Side-chain substitutions in a nanobody designed against a DUF2188 protein

The starting design was a 118-residue nanobody (VHH) against a DUF2188 domain-containing protein from Actinomycetes. It had no reliably predicted position on the target, so none of its residues could be assigned a contact. All structures and binding outcomes here were computed, and none was measured in an experiment.

The target sequence, which may be a single domain of the protein: MADNAWYWTFEDASGTPVEVSADFAGSTFVDQAEAEAWVGEVFADLAAEGVDSVTLFEGDRKVYGPMSLHA

The starting nanobody: EVQLVESGGGLVQPGGSLTLSCAASGSISRIYLMAWYRQAPGKKRELVAGISRQGRKPYADSVKGRFTISRDNAKNSVYLQMNSLRAEDTAVYYCAVLAWSPIWKMHWGQGTLVTVSS

Computed backbone of the complex, before any changes:
Amino acid sequence: MADNAWYWTFEDASGTPVEVSADFAGSTFVDQAEAEAWVGEVFADLAAEGVDSVTLFEGDRKVYGPMSLHA
Amino acid sequence: EVQLVESGGGLVQPGGSLTLSCAASGSISRIYLMAWYRQAPGKKRELVAGISRQGRKPYADSVKGRFTISRDNAKNSVYLQMNSLRAEDTAVYYCAVLAWSPIWKMHWGQGTLVTVSS
């Protein structure tokens, strides 16, 4: 059973969580590669909503981040 | 590891055109995104245009209809055709790629200056 979803959290330039649109909120992935590929497809839309960095989780585990989209 | 070489910047009159080029070289395992950003004096760096692996081409609202992004996958190169240039397009333009090399992050070029002035 795949019970640990991969997902991103999104932060502004101050490191404060950003509430993104429903198209991106709650997206989950089956593995790390899918999550990373997704960011490459939508990162410009995320930036337009004020996202400055992304942080990757698997369930409760922080995998890495924040990874800056701007610098 | 990865090297991004930008070219094509310069001084141009309003209404003019320029083509920016960026070639990515070095150890690159997979490119997820190629993009152009710009930064005007005193302003934050902003996305101008990007092109994803699946071919999505987001543009900043301020450049839609005037700028066209394209890429050559065989050369790991990205291009920005800039038409109908305006004074507000004056900025340093940076090539950026999202890739593994050797870590997964945005990689940046040195920037090329575009000045639009009469």
């Amino acid at each position: 059973m795949a019970d640990n979803a991969w997902y991103w959290t999104f932060e502004d330039a101050s490191g404060t969580p950003v509430e993104v649109s429903a198209d991106f909120a709650g997206s989950t992935f089956v593995d790390q590669a899918e999550a990373e590929a997704w960011v490459g497809e939508v990162f410009a839309d995320l930036a337009a909503e004020g996202v400055d960095s992304v942080t990757l989780f698997e369930g409760d585990r922080k995998v890495y981040g924040p990874m800056s989209l701007h610098a | 590891e990865v090297q991004l070489v930008e070219s094509g910047g310069g001084l141009v009159q309003p209404g003019g055109s320029l083509t920016l080029s960026c070639a990515a070289s070095g150890s690159i395992s997979r490119i997820y995104l190629m993009a152009w950003y710009r930064q005007a004096p005193g302003k934050k760096r902003e996305l101008v245009a990007g092109i994803s692996r699946q071919g999505r081409k987001p543009y900043a609202d301020s450049v839609k209809g005037r700028f066209t992004i394209s890429r050559d996958n065989a050369k790991n190169s990205v291009y920005l055709q800039m038409n109908s240039l305006r004074a507000e397009d004056t900025a340093v333009y940076y090539c950026a790629v999202l890739a593994w090399s050797p870590i997964w992050k945005m990689h940046w070029g040195q920037g090329t200056l575009v000045t639009v002035s009469s």

Residues are numbered sequentially along each chain, with no antibody numbering scheme. Each substitution was made in the running best, initially the starting design, and judged against it.

1. Ser52 to Asn put a larger amide in place of a small hydroxyl in the binder's CDR2, where the serine had no assignable partner. The result was a predicted loss, and the starting design stayed the running best. The variant could not be placed reliably either, so no contact explained the difference.

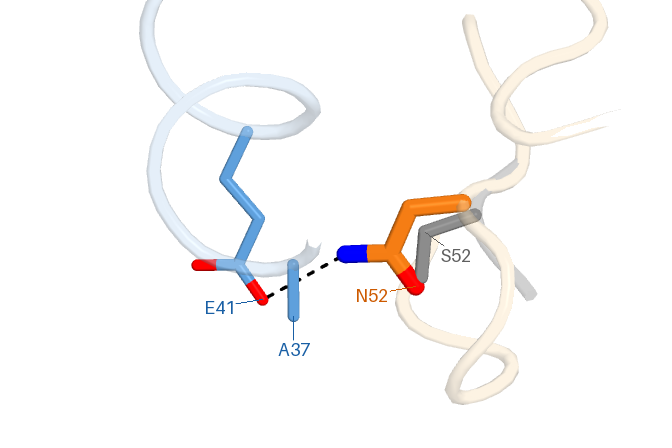
Ser52 to Asn near target Ala37 and Glu41, with the old binder laid onto the new pose, the old side chain gray, the new one orange and target residues blue. Throughout, dashed lines are the polar contacts of just the one model drawn; some don't hold up in repeat predictions, and the text doesn't count them.

2. Gln54 to His exchanged a flexible CDR2 amide, its contacts likewise unknown, for an imidazole ring. This brought a predicted loss, so glutamine was kept. With the placement uncertain both before and after, the cause remained open.

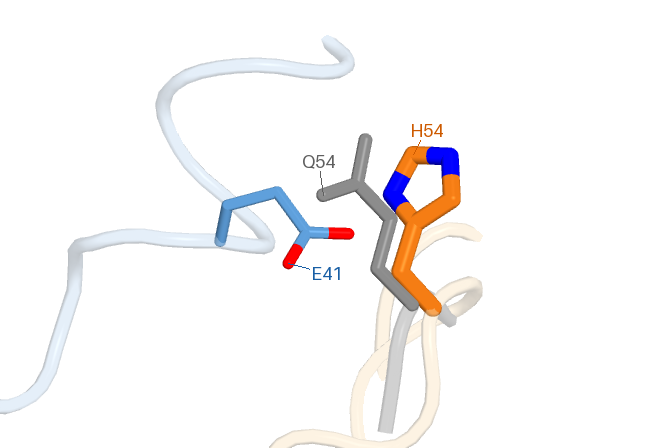
Binder Gln54 to His, shown with target Glu41.

3. Arg53 to Asn replaced a long, positive CDR2 side chain with a short, neutral one. The arginine had no dependable contacts to compare. The design gave a predicted gain and became the running best. It now had a credible pose, with a backbone hydrogen bond between binder Asn53 and Glu41 on the target's helix. Asparagine may have favored a loop shape that allowed this bond.

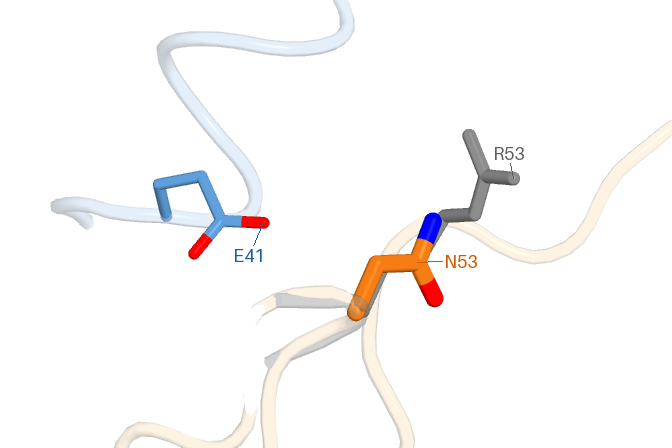
Binder Arg53 to Asn, shown with target Glu41.

4. Leu33 to Ile moved the branch point of a CDR1 side chain that had rested against target Phe43. A large predicted loss followed, and leucine stayed. The variant no longer had a trustworthy placement. Since the two residues are equal in size and similarly hydrophobic, side-chain shape was probably what mattered.

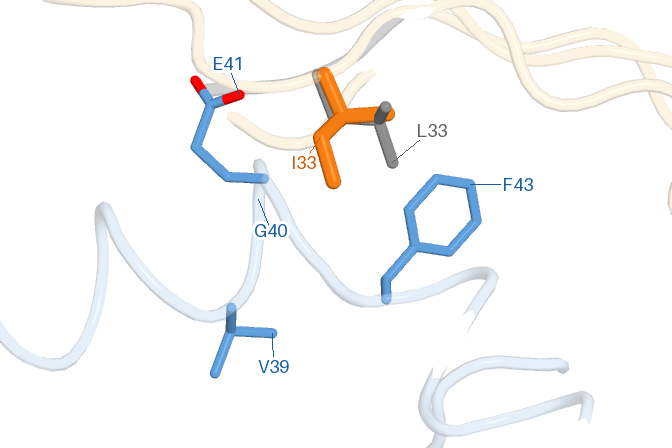
Leu33 to Ile, laid onto the earlier design's pose, with target Val39, Gly40, Glu41 and Phe43.

5. Trp104 to Leu shrank a CDR3 residue that had packed against target Trp8, Glu36, Val39, Tyr64 and Met67. The prediction was essentially unchanged, and the running best kept tryptophan. Leucine retained those partners except Val39 and added a backbone hydrogen bond to Tyr64. Elsewhere, binder Leu98 reached target Met67 and binder Ile103 met target Tyr64, while binder Trp100 lost its hydrogen bond and packing with target Glu36. The new contacts may have roughly offset those given up.

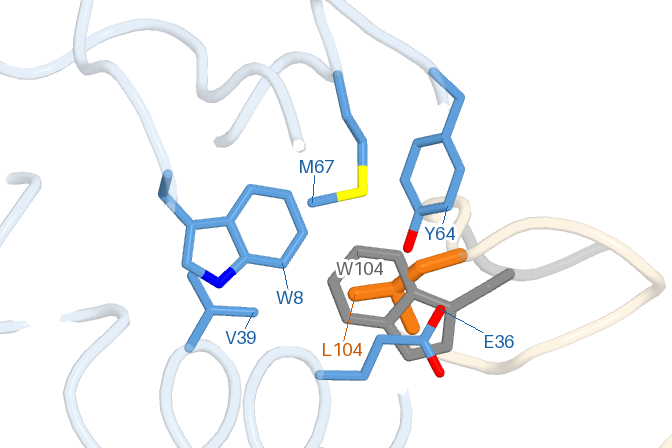
Trp104 to Leu among target Trp8, Glu36, Val39, Tyr64 and Met67.

6. Leu98 to Val shortened a CDR3 side chain that had touched target Val39. The design was dropped after a large predicted loss. Its position on the target became uncertain, leaving no new contacts to inspect. Valine branches closer to the backbone and may have lacked the reach to cover this hydrophobic part of the helix.

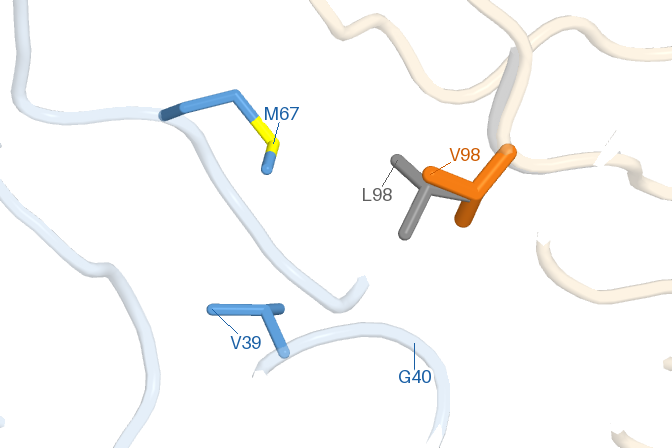
Leu98 to Val, laid onto the earlier design's pose, with target Val39, Gly40 and Met67.

7. Pro58 to Met put a long, flexible chain in place of a CDR2 ring that had sat against target Ala44. This produced a large predicted loss, and the running best was unchanged. No dependable pose emerged. A floppy side chain may have been a poor substitute for a rigid surface against alanine's small methyl group.

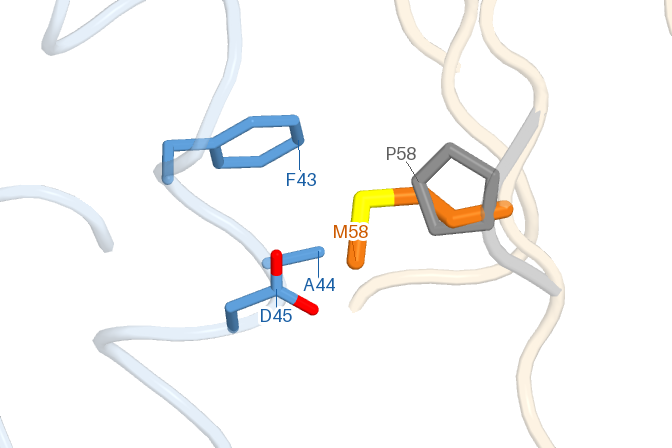
Pro58 to Met, laid onto the earlier design's pose, with target Phe43, Ala44 and Asp45.

8. Asn53 to Lys placed a positive charge at the CDR2 position that had formed a backbone hydrogen bond with target Glu41. The outcome was a predicted loss, so asparagine was retained. As with arginine, the binder could not be placed with confidence. Long, basic side chains apparently suited this position less well than a short amide, despite the nearby acid.

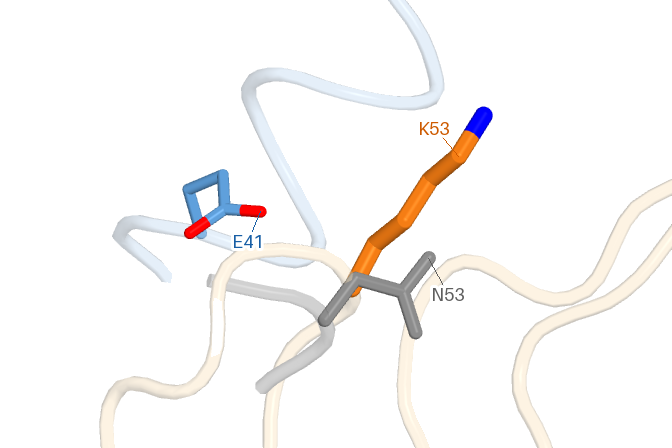
Binder Asn53 to Lys, shown with target Glu41.

9. Trp100 to Thr removed a bulky CDR3 indole that had both packed against target Glu36 and hydrogen-bonded to it. A large predicted gain made this the running best, now carrying Asn53 and Thr100. Threonine only grazed Glu36, but binder Trp104 gained contact with target Val54. Removing the bulk may have let Trp104 settle further toward the target's strands, outweighing the lost hydrogen bond.

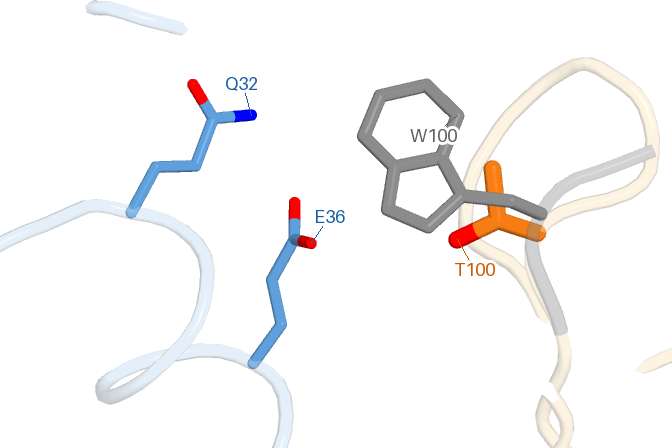
Trp100 to Thr, shown with target Gln32 and Glu36.

10. Pro58 to Tyr introduced an aromatic ring where the binder's proline had contacted target Ala44. It yielded a predicted gain, and Tyr58 joined Asn53 and Thr100 in the running best. Tyrosine packed against the same alanine, so no new partner explained the result. Its flat, rigid face may have covered Ala44 better than proline or methionine, although methionine had been tried before Thr100 was present.

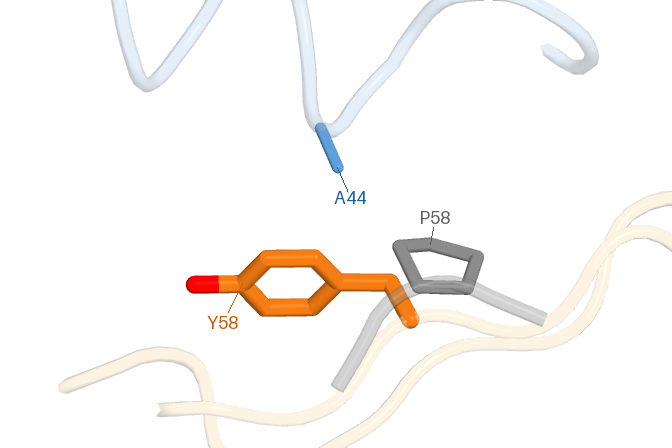
Binder Pro58 to Tyr, shown with target Ala44.

11. Leu33 to Val trimmed the CDR1 residue lying against target Phe43. This came out as a predicted loss and was not carried forward. Valine touched target Gly40 as well as Phe43, but target Glu41 lost its hydrogen bond and packing with binder Ser52 and its backbone hydrogen bond with binder Gln54. Branching near the backbone, a feature shared with isoleucine, may have shifted the fit at CDR2's expense.

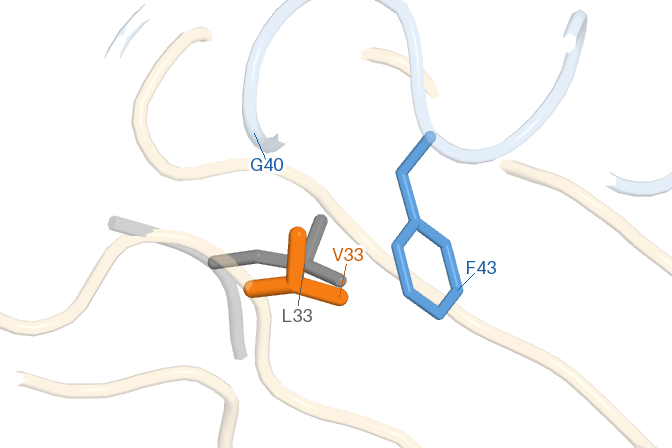
Leu33 to Val, shown with target Gly40 and Phe43.

12. Trp104 to Leu was next made in the binder carrying Thr100 and Tyr58, where tryptophan touched target Trp8, Glu36, Val39, Val54, Tyr64 and Met67. Here the predicted loss was large, and tryptophan stayed. Leucine missed both valines. Binder Tyr32 gained a hydrogen bond to target Glu36, and binder Leu98 traded target Val39 for Met67. In the binder's framework, Tyr37 lost its hydrogen bond to target His70 and Leu47 came away from target Phe43. The contrast with design 5 suggested that the better-seated tryptophan had become harder to replace.

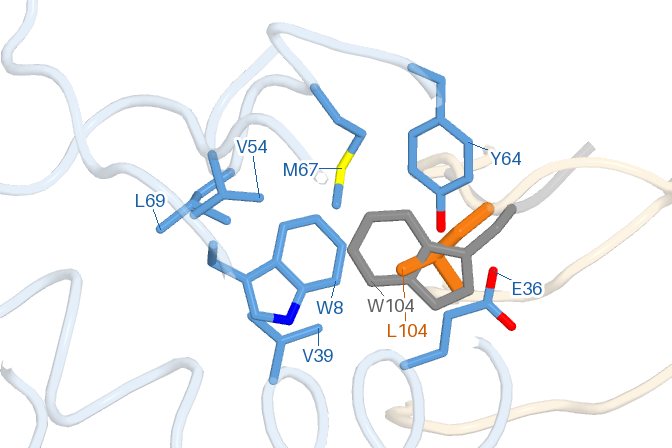
Trp104 to Leu among target Trp8, Glu36, Val39, Val54, Tyr64, Met67 and Leu69.

13. Tyr32 to Arg swapped a CDR1 ring, which had lain across target Glu36 and Ala37, for a flexible cation. The design showed a large predicted loss and was set aside. Its pose was too uncertain to interpret. Arginine can pair with glutamate, but that possibility apparently did not make up for tyrosine's broad packing surface.

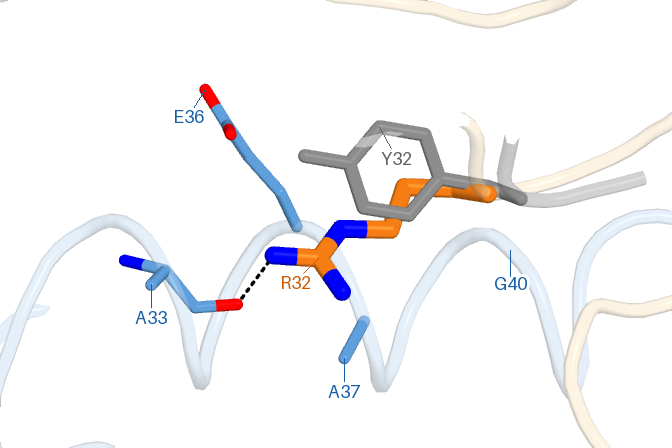
Tyr32 to Arg, shown with target Ala33, Glu36, Ala37 and Gly40.

14. Lys105 to Met removed the charge from a CDR3 side chain that had leaned on target Met67. There was no appreciable predicted gain or loss, and lysine remained. Methionine only brushed Met67, and binder Leu98 lost contact with target Val39. The charge therefore seemed dispensable, while extra hydrophobicity offered no evident benefit.

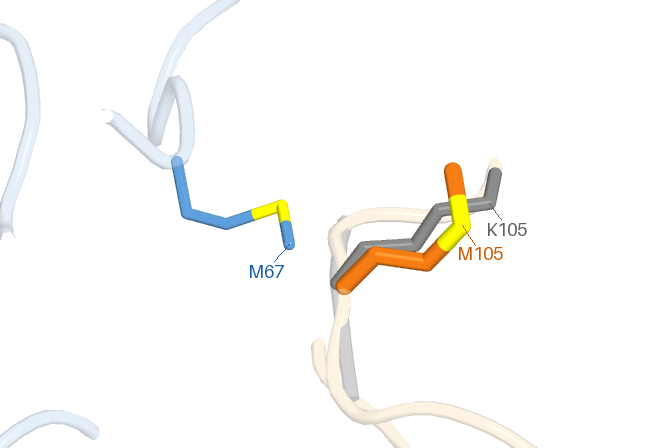
Binder Lys105 to Met, shown with target Met67.

15. Leu33 to Met put an unbranched chain at the CDR1 position that had contacted target Phe43. A predicted loss left the running best as it was. Methionine packed against target Gly40 and Phe43, and binder Tyr37 also reached Phe43, so the contacts alone did not explain the decline. Together with isoleucine and valine, the result suggested a preference for leucine's particular shape.

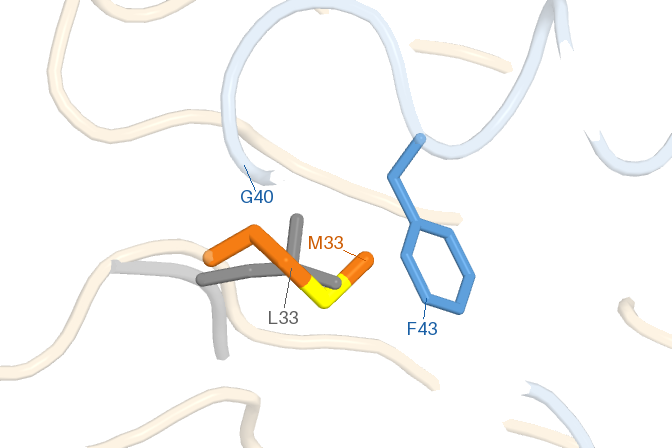
Leu33 to Met, shown with target Gly40 and Phe43.

16. Met106 to Phe placed a rigid ring where a flexible CDR3 side chain had touched target Phe43 and Leu69. The predicted loss was large, so methionine was kept. Phenylalanine held both partners, but the hydrogen bond between binder Tyr37 and target His70 disappeared. The wider ring may have nudged the target's C-terminal loop away from the framework.

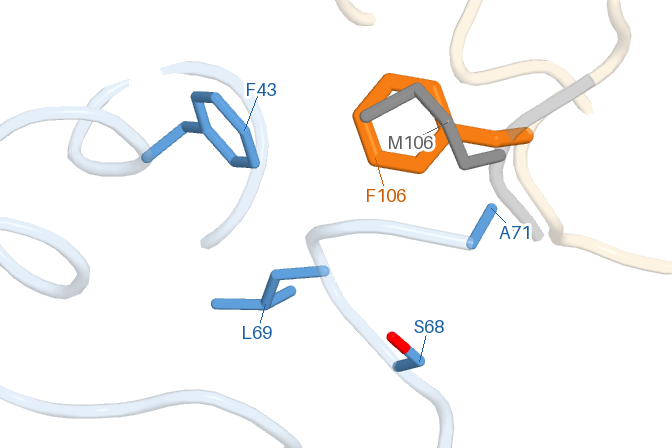
Met106 to Phe, shown with target Phe43, Ser68, Leu69 and Ala71.

17. Trp104 to Tyr substituted a smaller aromatic for the CDR3 indole spanning target Trp8, Glu36, Val39, Val54, Tyr64 and Met67. It caused a large predicted loss, and the running best stood. The variant had no reliable placement. Aromatic character alone seemed insufficient, perhaps because tyrosine covers less area and would bring a hydroxyl into a mostly hydrophobic site.

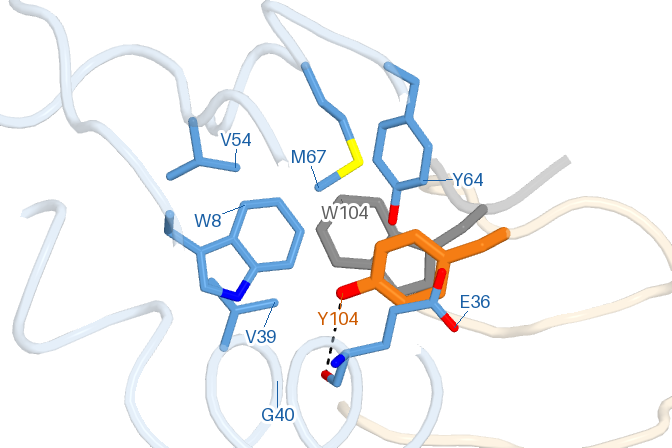
Trp104 to Tyr among target Trp8, Glu36, Val39, Gly40, Val54, Tyr64 and Met67.

18. Trp104 to Val put a small, branched side chain in place of the same indole, which had bridged the target's helix, strands and Met67. The result was a large predicted loss, and tryptophan was retained. This binder could not be positioned dependably. Valine was probably too short to span the site, consistent with the leucine and tyrosine results in this background.

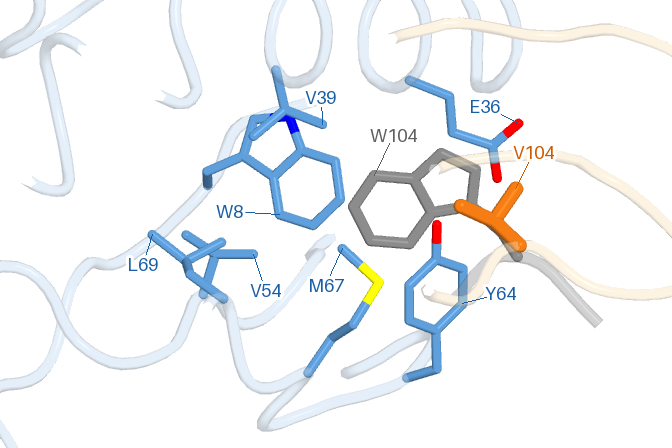
Trp104 to Val among target Trp8, Glu36, Val39, Val54, Tyr64, Met67 and Leu69.

The overall best was design 10, which combined Arg53 to Asn, Pro58 to Tyr and Trp100 to Thr. It showed a large predicted gain over the start and had a confidently modelled interface.

Its sequence: EVQLVESGGGLVQPGGSLTLSCAASGSISRIYLMAWYRQAPGKKRELVAGISNQGRKYYADSVKGRFTISRDNAKNSVYLQMNSLRAEDTAVYYCAVLATSPIWKMHWGQGTLVTVSS

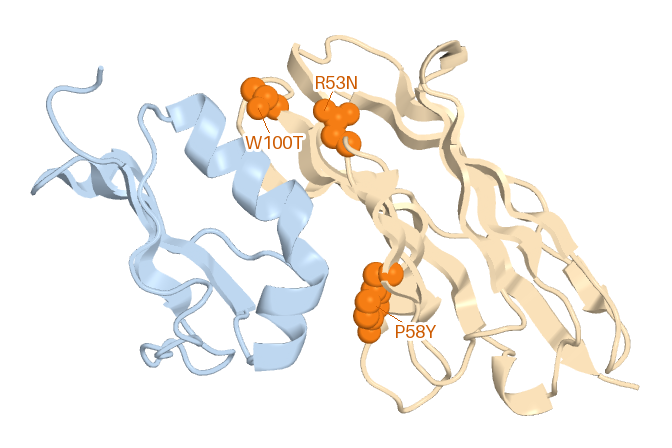
The whole final complex, with the target pale blue, the binder pale orange and the side chains that differ from the start as orange spheres.

For this target, the predictions favored a closely fitted hydrophobic core. Binder Trp104 linked target Glu36 and Val39 on the helix with Trp8, Val54 and Tyr64 on the strands and Met67 in a loop. Around it, the preferred binder residues were Leu33 against target Phe43, Leu98 against Val39 and Phe43, and flexible Met106 against Phe43 and Leu69. Small threonine was favored over tryptophan at binder position 100, while position 105 accepted lysine or methionine.

Along the helix, the predictions favored aromatic faces, with binder Tyr32 over target Glu36 and Ala37 and binder Tyr58 over Ala44. Target Glu41 was best met by neutral polar residues, with hydrogen bonds from binder Ser52 and backbone hydrogen bonds at Asn53 and Gln54. Other modelled contacts were never tested by substitution: binder Arg56 formed a salt bridge with target Asp45 and bonded to the backbone of Glu41, while in the framework Tyr37 met target His70, Leu47 met Phe43, and Trp108 met His70 and Ala71.

The predictions disfavored shrinking binder Leu98 or the well-seated Trp104, reshaping Leu33, and using phenylalanine at 106, methionine at 58, asparagine at 52 or histidine at 54. They also went against long, positive side chains at binder positions 32 and 53, even though both lay beside target glutamates.